# Editing a minibinder against a site-specific recombinase

The target is a site-specific recombinase from Bacillota.

Target sequence: MGHTPYGYRIENGCAVIHEEEAAKIRKLYENYFAGMAQSKAAIEAGIETYHSSAKRLMQNRHYLGDDFYPAIIDQETFDKAEEHYDDPRLQAEYLYSLIESEAI

Starting binder: SLYLRKLNRRLELMKEFLAAIINGEPIDVKRFREFIAVLYSMGESFFIDMAEHHEEDFKNGDNNSFVEHLSFVFDKVVKKRRELAAQ

In silico complex, binder last:
Amino acid sequence: MGHTPYGYRIENGCAVIHEEEAAKIRKLYENYFAGMAQSKAAIEAGIETYHSSAKRLMQNRHYLGDDFYPAIIDQETFDKAEEHYDDPRLQAEYLYSLIESEAI
Amino acid sequence: SLYLRKLNRRLELMKEFLAAIINGEPIDVKRFREFIAVLYSMGESFFIDMAEHHEEDFKNGDNNSFVEHLSFVFDKVVKKRRELAAQ
């Protein structure tokens, strides 16, 4: 991990929040909680990923904050997302509702 | 048009699968094979590669990748329907 994590930038040797990227991370969680699959949730949030899955981003504990990285998301949000990773019913409900609205 | 009716048939089959997942019911393999046959008849070979994988997943009660792939199918159908509507 020689690279600065997505959502942060280095300023004067310190990690600071990259506000535009951090907003996209928060949107990723919002999209996921709305029922989007993790990969679609990231794409709709505007996150460009070529090898990092949305799951790896959401599992990045730096976003909780530590001695070096300021917090972007809180513990409750992080834990809630972990509870949903393997439950397809929420995603199915979301997609079903989209199909219903498009069929009109 | 016949093409639009086929797109709508695809959406209706997807709703059946999604309803089963929502209700905790098993995916009907016969209906799934019908869905794959519809995709094949419309030249959608990309999704045919997934057929064998999903049938094994259904036996194990694992529907996660199937829902994600249905999302991709939905996006393509919506794009095509909106393109036709813009003419």

Every structure and outcome here is a model's prediction, not a laboratory measurement.

## 1. L18I and N63D

Under L18I and N63D, the binder's predicted affinity falls sharply. In the starting design, our current lead, L18 on helix 1 rests against target A92, L95 and Y96, while N63 on helix 4 only grazes target P88. The mutant cannot be placed reliably on the target. Isoleucine's branch near the backbone may fit poorly, or the new negative charge may be unwelcome, but the effects cannot be separated. Neither edit is kept.

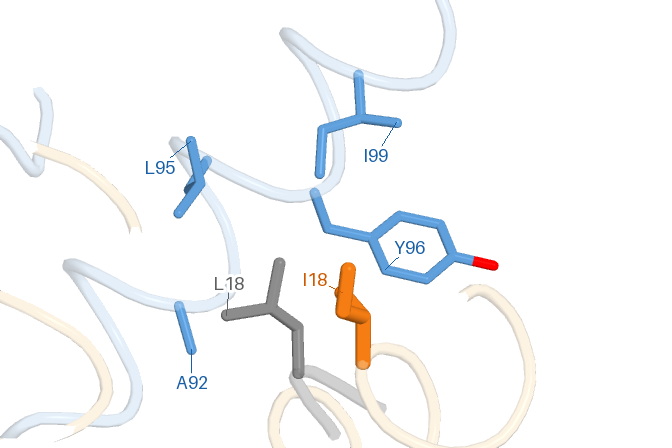
L18I laid onto the earlier pose beside target A92, L95, Y96 and I99, with the old side chain gray, the new one orange and target residues blue. Each close-up shows one of several predicted models, with close polar atoms joined by dashes; the description keeps to bonds found in a majority of the models.

## 2. I21V

Given I21V, the binder is expected to bind the target worse. I21 on helix 1 reaches both P88 and A92 of the target, whereas the shorter valine reaches only A92. The pose shifts, bringing binder E68 against target S39 and binder F72 against target I43, apparently without making up for the lost nonpolar contact. I21 stays.

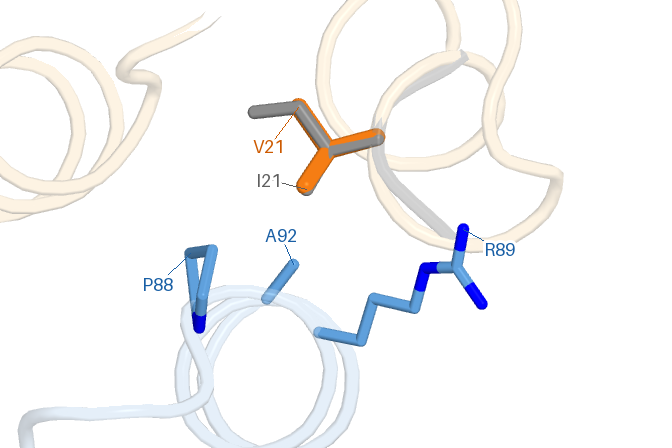
I21V near target P88, R89 and A92, with the old binder laid onto the new pose.

## 3. S71I

Carrying S71I, the mutant is predicted to bind about as well as the current lead. The serine on helix 4 just brushes target L95; isoleucine instead leans on target Q91. In the shifted pose, binder D57 forms a salt bridge with target R56, and binder N64 and E68 meet target K55 and S39, respectively. Added contacts need not mean a better design, and the edit is set aside.

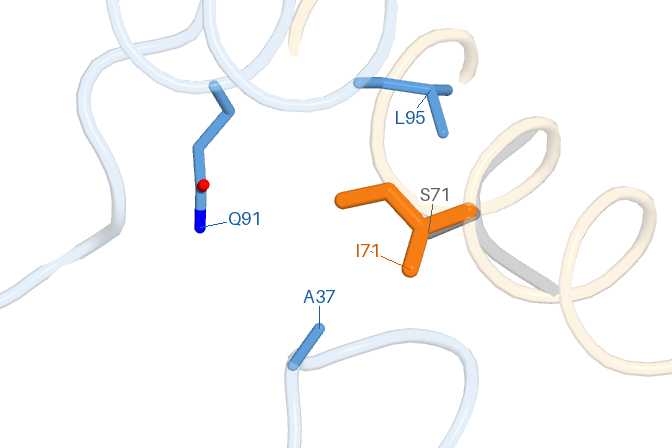
S71I near target A37, Q91 and L95, with the old binder laid onto the new pose.

## 4. L11A and L18W

Per the model, L11A with L18W probably impairs recognition of the target severely. No dependable pose emerges. Both leucines lie on helix 1, with L11 against target I99 and L18 against target A92, L95 and Y96. Alanine could leave a gap, and tryptophan could crowd the two proteins apart. Both mutants that replace L18 fare badly, though each carries a second edit that may be responsible. The leucines stay.

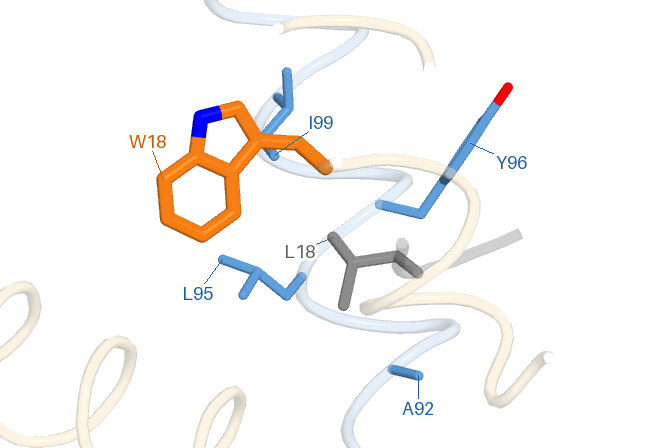
L18W laid onto the earlier pose beside target A92, L95, Y96 and I99.

## 5. D75W

Introducing D75W leaves the computed affinity about the same. D75 on helix 4 forms a salt bridge with target K40. Tryptophan gives that up but spreads over target S39, K40, I43 and L98. As the pose shifts, binder F72 and K76 also reach target I43, and binder E68 meets target K55. The added packing plausibly offsets the lost charge pair. The current lead keeps D75.

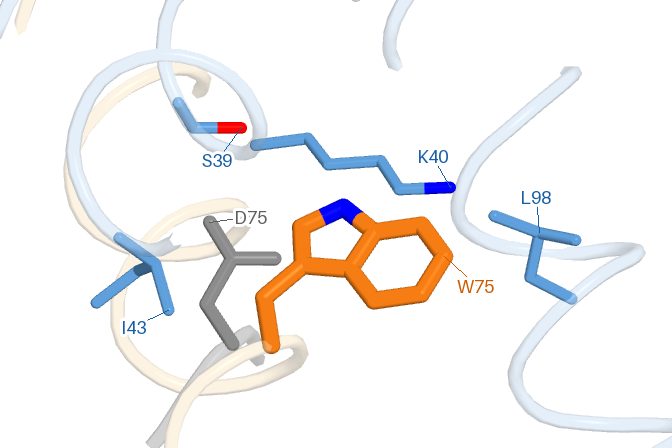
D75W near target S39, K40, I43 and L98, with the old binder laid onto the new pose.

## 6. L70K

Under L70K, the modelled affinity drops steeply. L70 on helix 4 makes only glancing contact with target L95, yet the mutant has no reliable bound pose. One possibility is that lysine puts a charge into nonpolar surroundings, where losing its water is costly, and so disturbs the fold or the interface. A residue can matter even when it hardly meets the target. L70 stays.

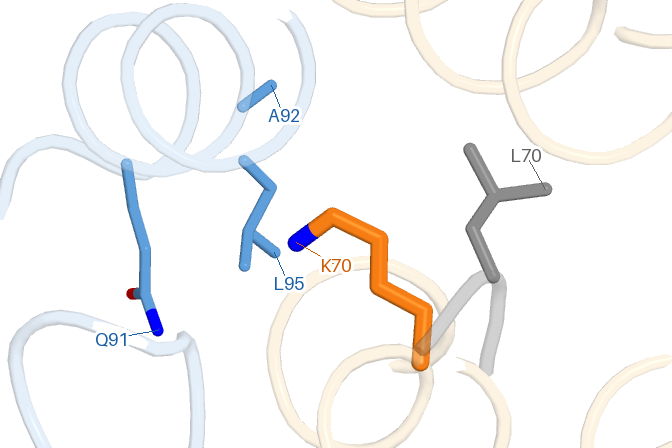
L70K beside target Q91, A92 and L95.

## 7. V67L

If the binder is given V67L, it is predicted to bind less well. V67 on helix 4 sits against target Q91. The leucine mutant cannot be positioned with confidence, so its contacts are unknown. Both side chains are nonpolar, which suggests that the trouble is leucine's greater length or different shape. The edit is dropped.

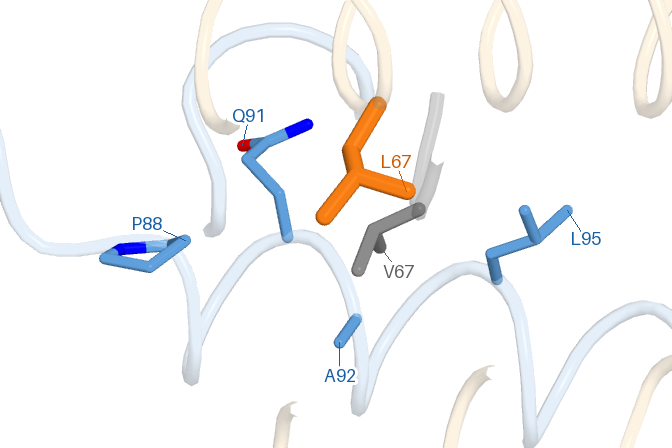
V67L beside target P88, Q91, A92 and L95.

## 8. N64S

Carrying N64S, the mutant is predicted to be a stronger binder than the current lead. N64 on helix 4 presses against target P88, whereas serine only skims target Y85 and P88. The gains appear nearby: binder V67 now reaches target P88, and binder E68 hydrogen-bonds to the backbone of target Q38 and S39. The smaller side chain may let its neighbours settle more closely. N64S is carried forward.

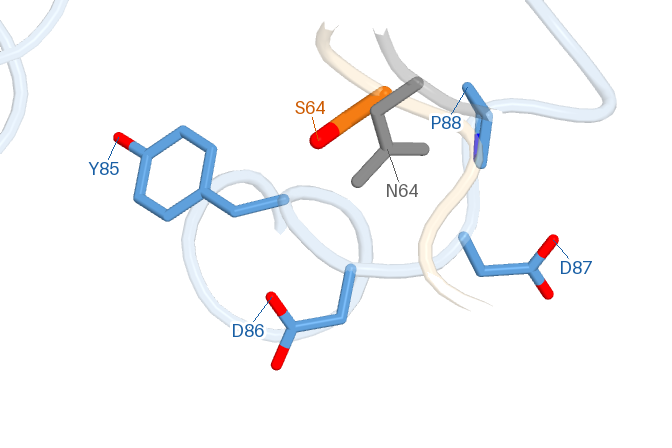
N64S beside target Y85, D86, D87 and P88.

## 9. D75S

According to the model, D75S probably impairs recognition of the target. The salt bridge to target K40 disappears, and serine finds no lasting partner. Binder V67 also loses target P88, and binder E68 loses its hydrogen bonds to target S39, although binder R82 gains a salt bridge with target E102. Unlike tryptophan, serine seems too small to replace the charge pair with packing. D75 stays.

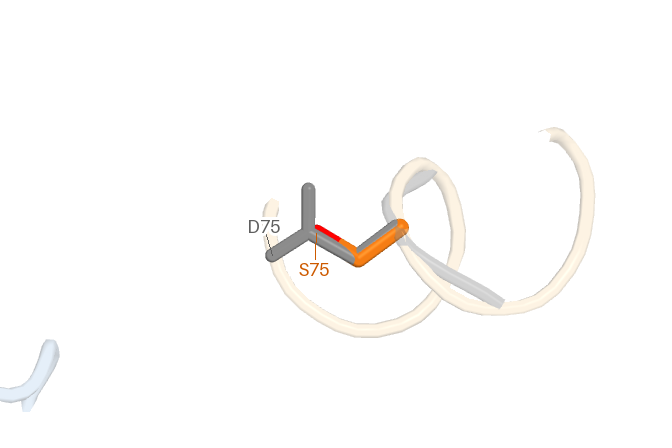
D75S with the old binder laid onto the new pose and no target residue close enough to draw.

## 10. G24K and E68D

Introducing G24K and E68D raises the predicted affinity. In a binder loop, G24 scarcely meets target R89; lysine forms a salt bridge with target D87, though it also lies near that arginine's positive charge. On helix 4, the shorter D68 keeps the hydrogen bonds to target Q38 and S39, while its packing moves from target A37 and Q38 to A37 and S39.

Elsewhere, the backbone of binder I22 hydrogen-bonds to target R89 as that isoleucine loses target Y96, and binder N63 and S64 settle against target P88 and Y85, respectively. The new charge pair, the shorter acid or both could be helping. Both edits join the current lead.

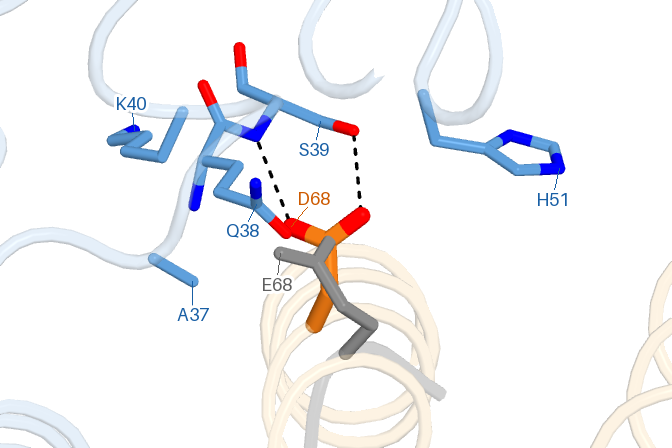
E68D beside target A37, Q38, S39, K40 and H51.

## 11. F66I

Under F66I, the computed affinity moves upward. Neither side chain at this helix 4 position has a persistent contact with the target, so the effect is presumably indirect, perhaps through repacking within the binder. Binder I22 regains target Y96, binder D62 hydrogen-bonds to target Y85, and binder S64 hydrogen-bonds to that tyrosine's backbone. F66I is kept.

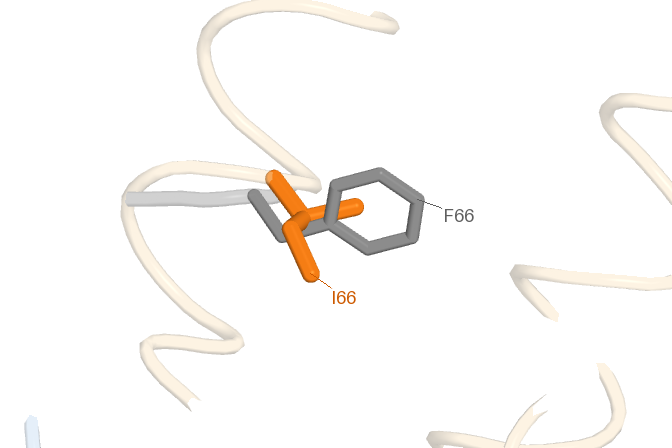
F66I, with no target residue close enough to draw.

## 12. S64N and R81I

Given S64N and R81I, the binder is expected to bind much as before. Both edits lie on helix 4. Asparagine still touches target Y85, but trades serine's bond to that residue's backbone and its contact with target P88 for hydrogen bonds to target Y32 and Q38. Binder D62 also loses its bond to target Y85. Isoleucine gives up R81's packing and salt bridge with target E102 and finds no replacement. The edits may each be neutral or may cancel, and neither is adopted.

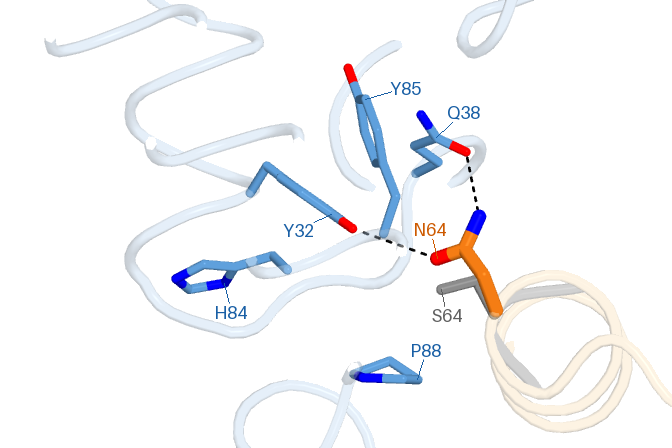
S64N beside target Y32, Q38, H84, Y85 and P88.

## 13. H54L, F72L and F74Y

Carrying H54L, F72L and F74Y, the mutant is modelled as a stronger binder than the current lead. On helix 4, Y74 retains phenylalanine's contacts with target L95, L98 and I99, reaches target E102 and hydrogen-bonds to the backbone of target L98. Binder L72 touches target S39, where F72 had no stable contact. Position 54, on binder helix 3, has no lasting target contact before or after.

Binder K15 also gains packing against target E100, while binder V67 loses target P88. Tyrosine's hydroxyl is an appealing explanation, since it adds a polar bond while preserving the ring, but no mutant isolates it. All three edits go forward.

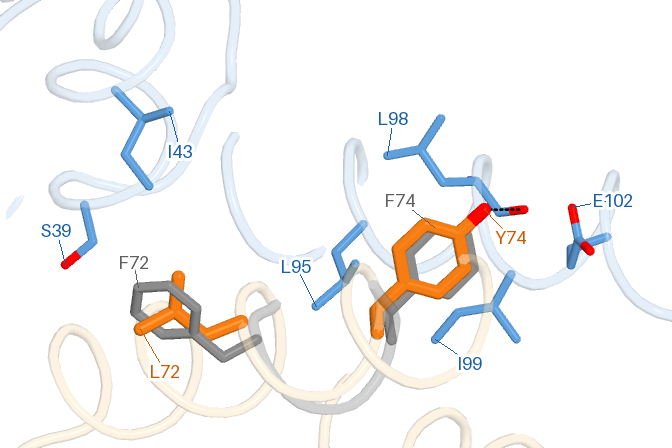
F74Y and F72L beside target S39, I43, L95, L98, I99 and E102.

## 14. L72H

Per the model, L72H probably weakens recognition of the target. Histidine replaces leucine's packing against target S39 with a hydrogen bond to the same residue, and binder D62 no longer rests on target Y85. A new hydrogen bond must compete with those both groups could make to water, so this one may not repay the lost packing. L72 stays.

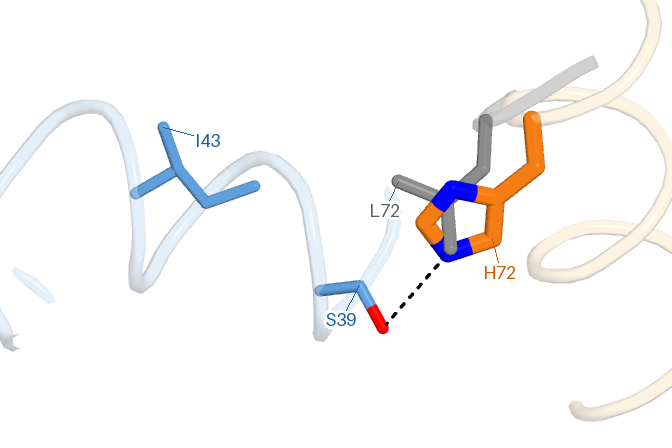
L72H beside target S39 and I43.

## 15. D75E

Introducing D75E leaves the predicted affinity essentially unchanged. Glutamate preserves the salt bridge with target K40, and its longer chain also lies against that lysine. Together with the tryptophan and serine mutants, this suggests that the position needs to engage the target, but can do so by charge or by packing. The current lead retains D75.

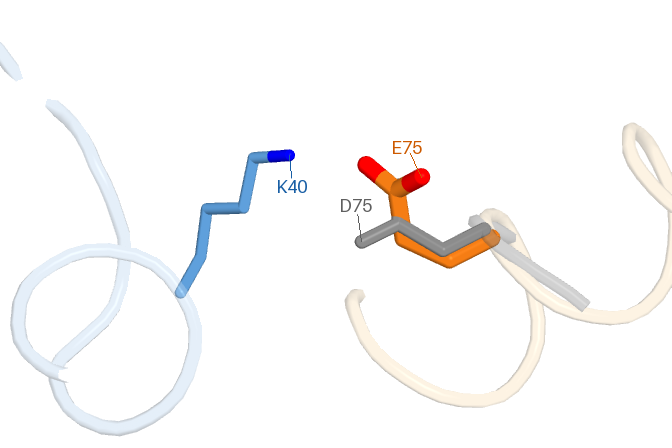
D75E beside target K40.

## 16. D62S

Under D62S, the modelled affinity hardly moves. In the binder loop before helix 4, D62 forms a salt bridge with target K55 and both touches and hydrogen-bonds to target Y85. Serine keeps only the hydrogen bond, and binder R81 loses its bond to the backbone of target E102. The lost interactions seem dispensable here, as can happen with salt bridges exposed to water. The edit is not taken up.

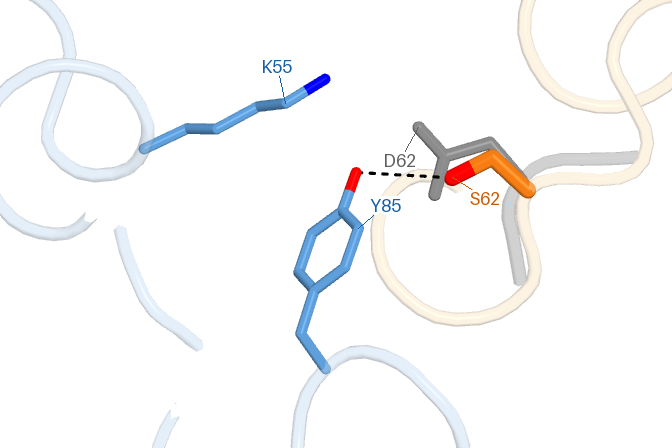
D62S beside target K55 and Y85.

## 17. K24G and L72P

If the binder is given K24G and L72P, it is predicted to bind far worse. Glycine removes the loop's salt bridge with target D87, and proline loses the contact with target S39. Binder D62 also lets go of target K55 and Y85, while binder E12 picks up target I104. Proline lacks the backbone hydrogen that a helix relies on and may distort helix 4, but its effect cannot be separated from that of K24G. Both edits are discarded.

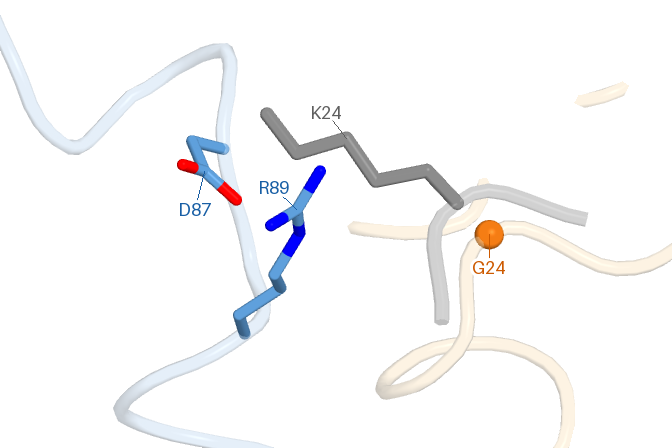
K24G beside target D87 and R89.

## 18. Y74W

Carrying Y74W, the mutant is predicted to be a weaker binder than the current lead. Tryptophan still covers target L95, L98, I99 and E102, but the hydrogen bond to the backbone of target L98 is gone, and binder V78 loses contact with target E102. The larger ring may hold this end of the helix away while failing to stand in for the hydroxyl. Y74 stays.

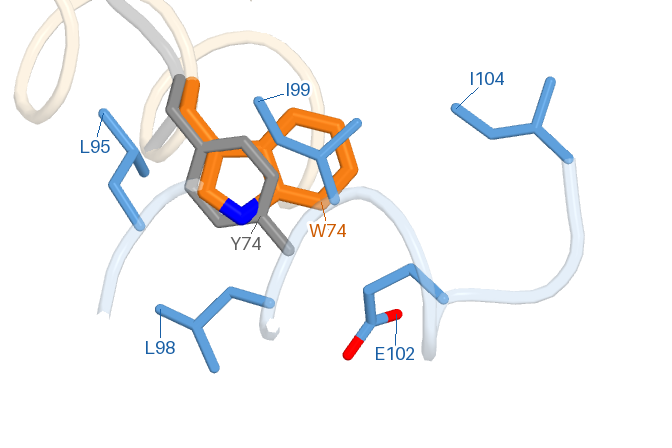
Y74W beside target L95, L98, I99, E102 and I104.

## The final design and what this target wants

The best design is mutant 13, which carries G24K, H54L, N64S, F66I, E68D, F72L and F74Y. It is predicted to bind far better than the starting design, and its interface is modelled with confidence.

Final binder: SLYLRKLNRRLELMKEFLAAIINKEPIDVKRFREFIAVLYSMGESFFIDMAEHLEEDFKNGDNSSIVDHLSLVYDKVVKKRRELAAQ

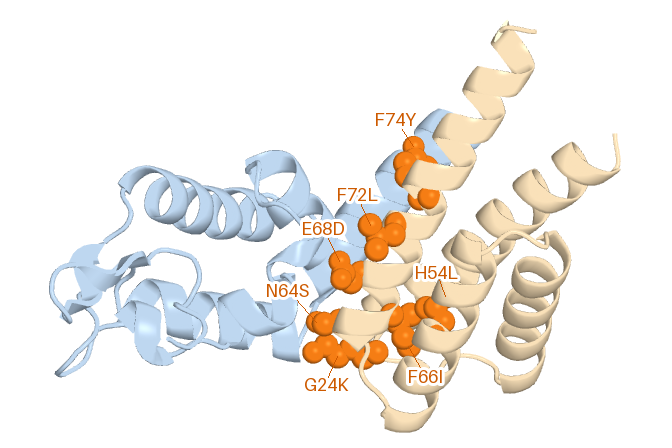
The whole final complex, with the target pale blue, the binder pale orange and side chains that differ from the start as orange spheres.

The predictions favor a closely fitted nonpolar face against the target helix bearing A92, L95, Y96, L98 and I99. Binder L11, M14, L18, I21 and I22 supply it from helix 1, and V67 and Y74 from helix 4. Size appears to matter: isoleucine is preferred to valine at binder position 21, valine to leucine at 67, and tyrosine, with its hydrogen bond to the target backbone, to tryptophan at 74.

Around that face, the favored design places polar partners. Binder D68 hydrogen-bonds to target Q38 and S39, a small serine at 64 fits beside target Y85, and binder K15 and K24 pair with target E100 and D87, though K24 and D68 were only introduced together. Binder position 75 does about equally well with either acid or a broad aromatic ring against target K40, while the charge at binder position 62 appears optional. Leucine is preferred to histidine at binder position 72, and isoleucine to phenylalanine at 66, despite having no direct contact there.

The predictions argue against lysine at binder position 70 and serine at 75. On the less certain evidence of paired edits, they also discourage replacing binder L18, shrinking L11 or putting proline into helix 4.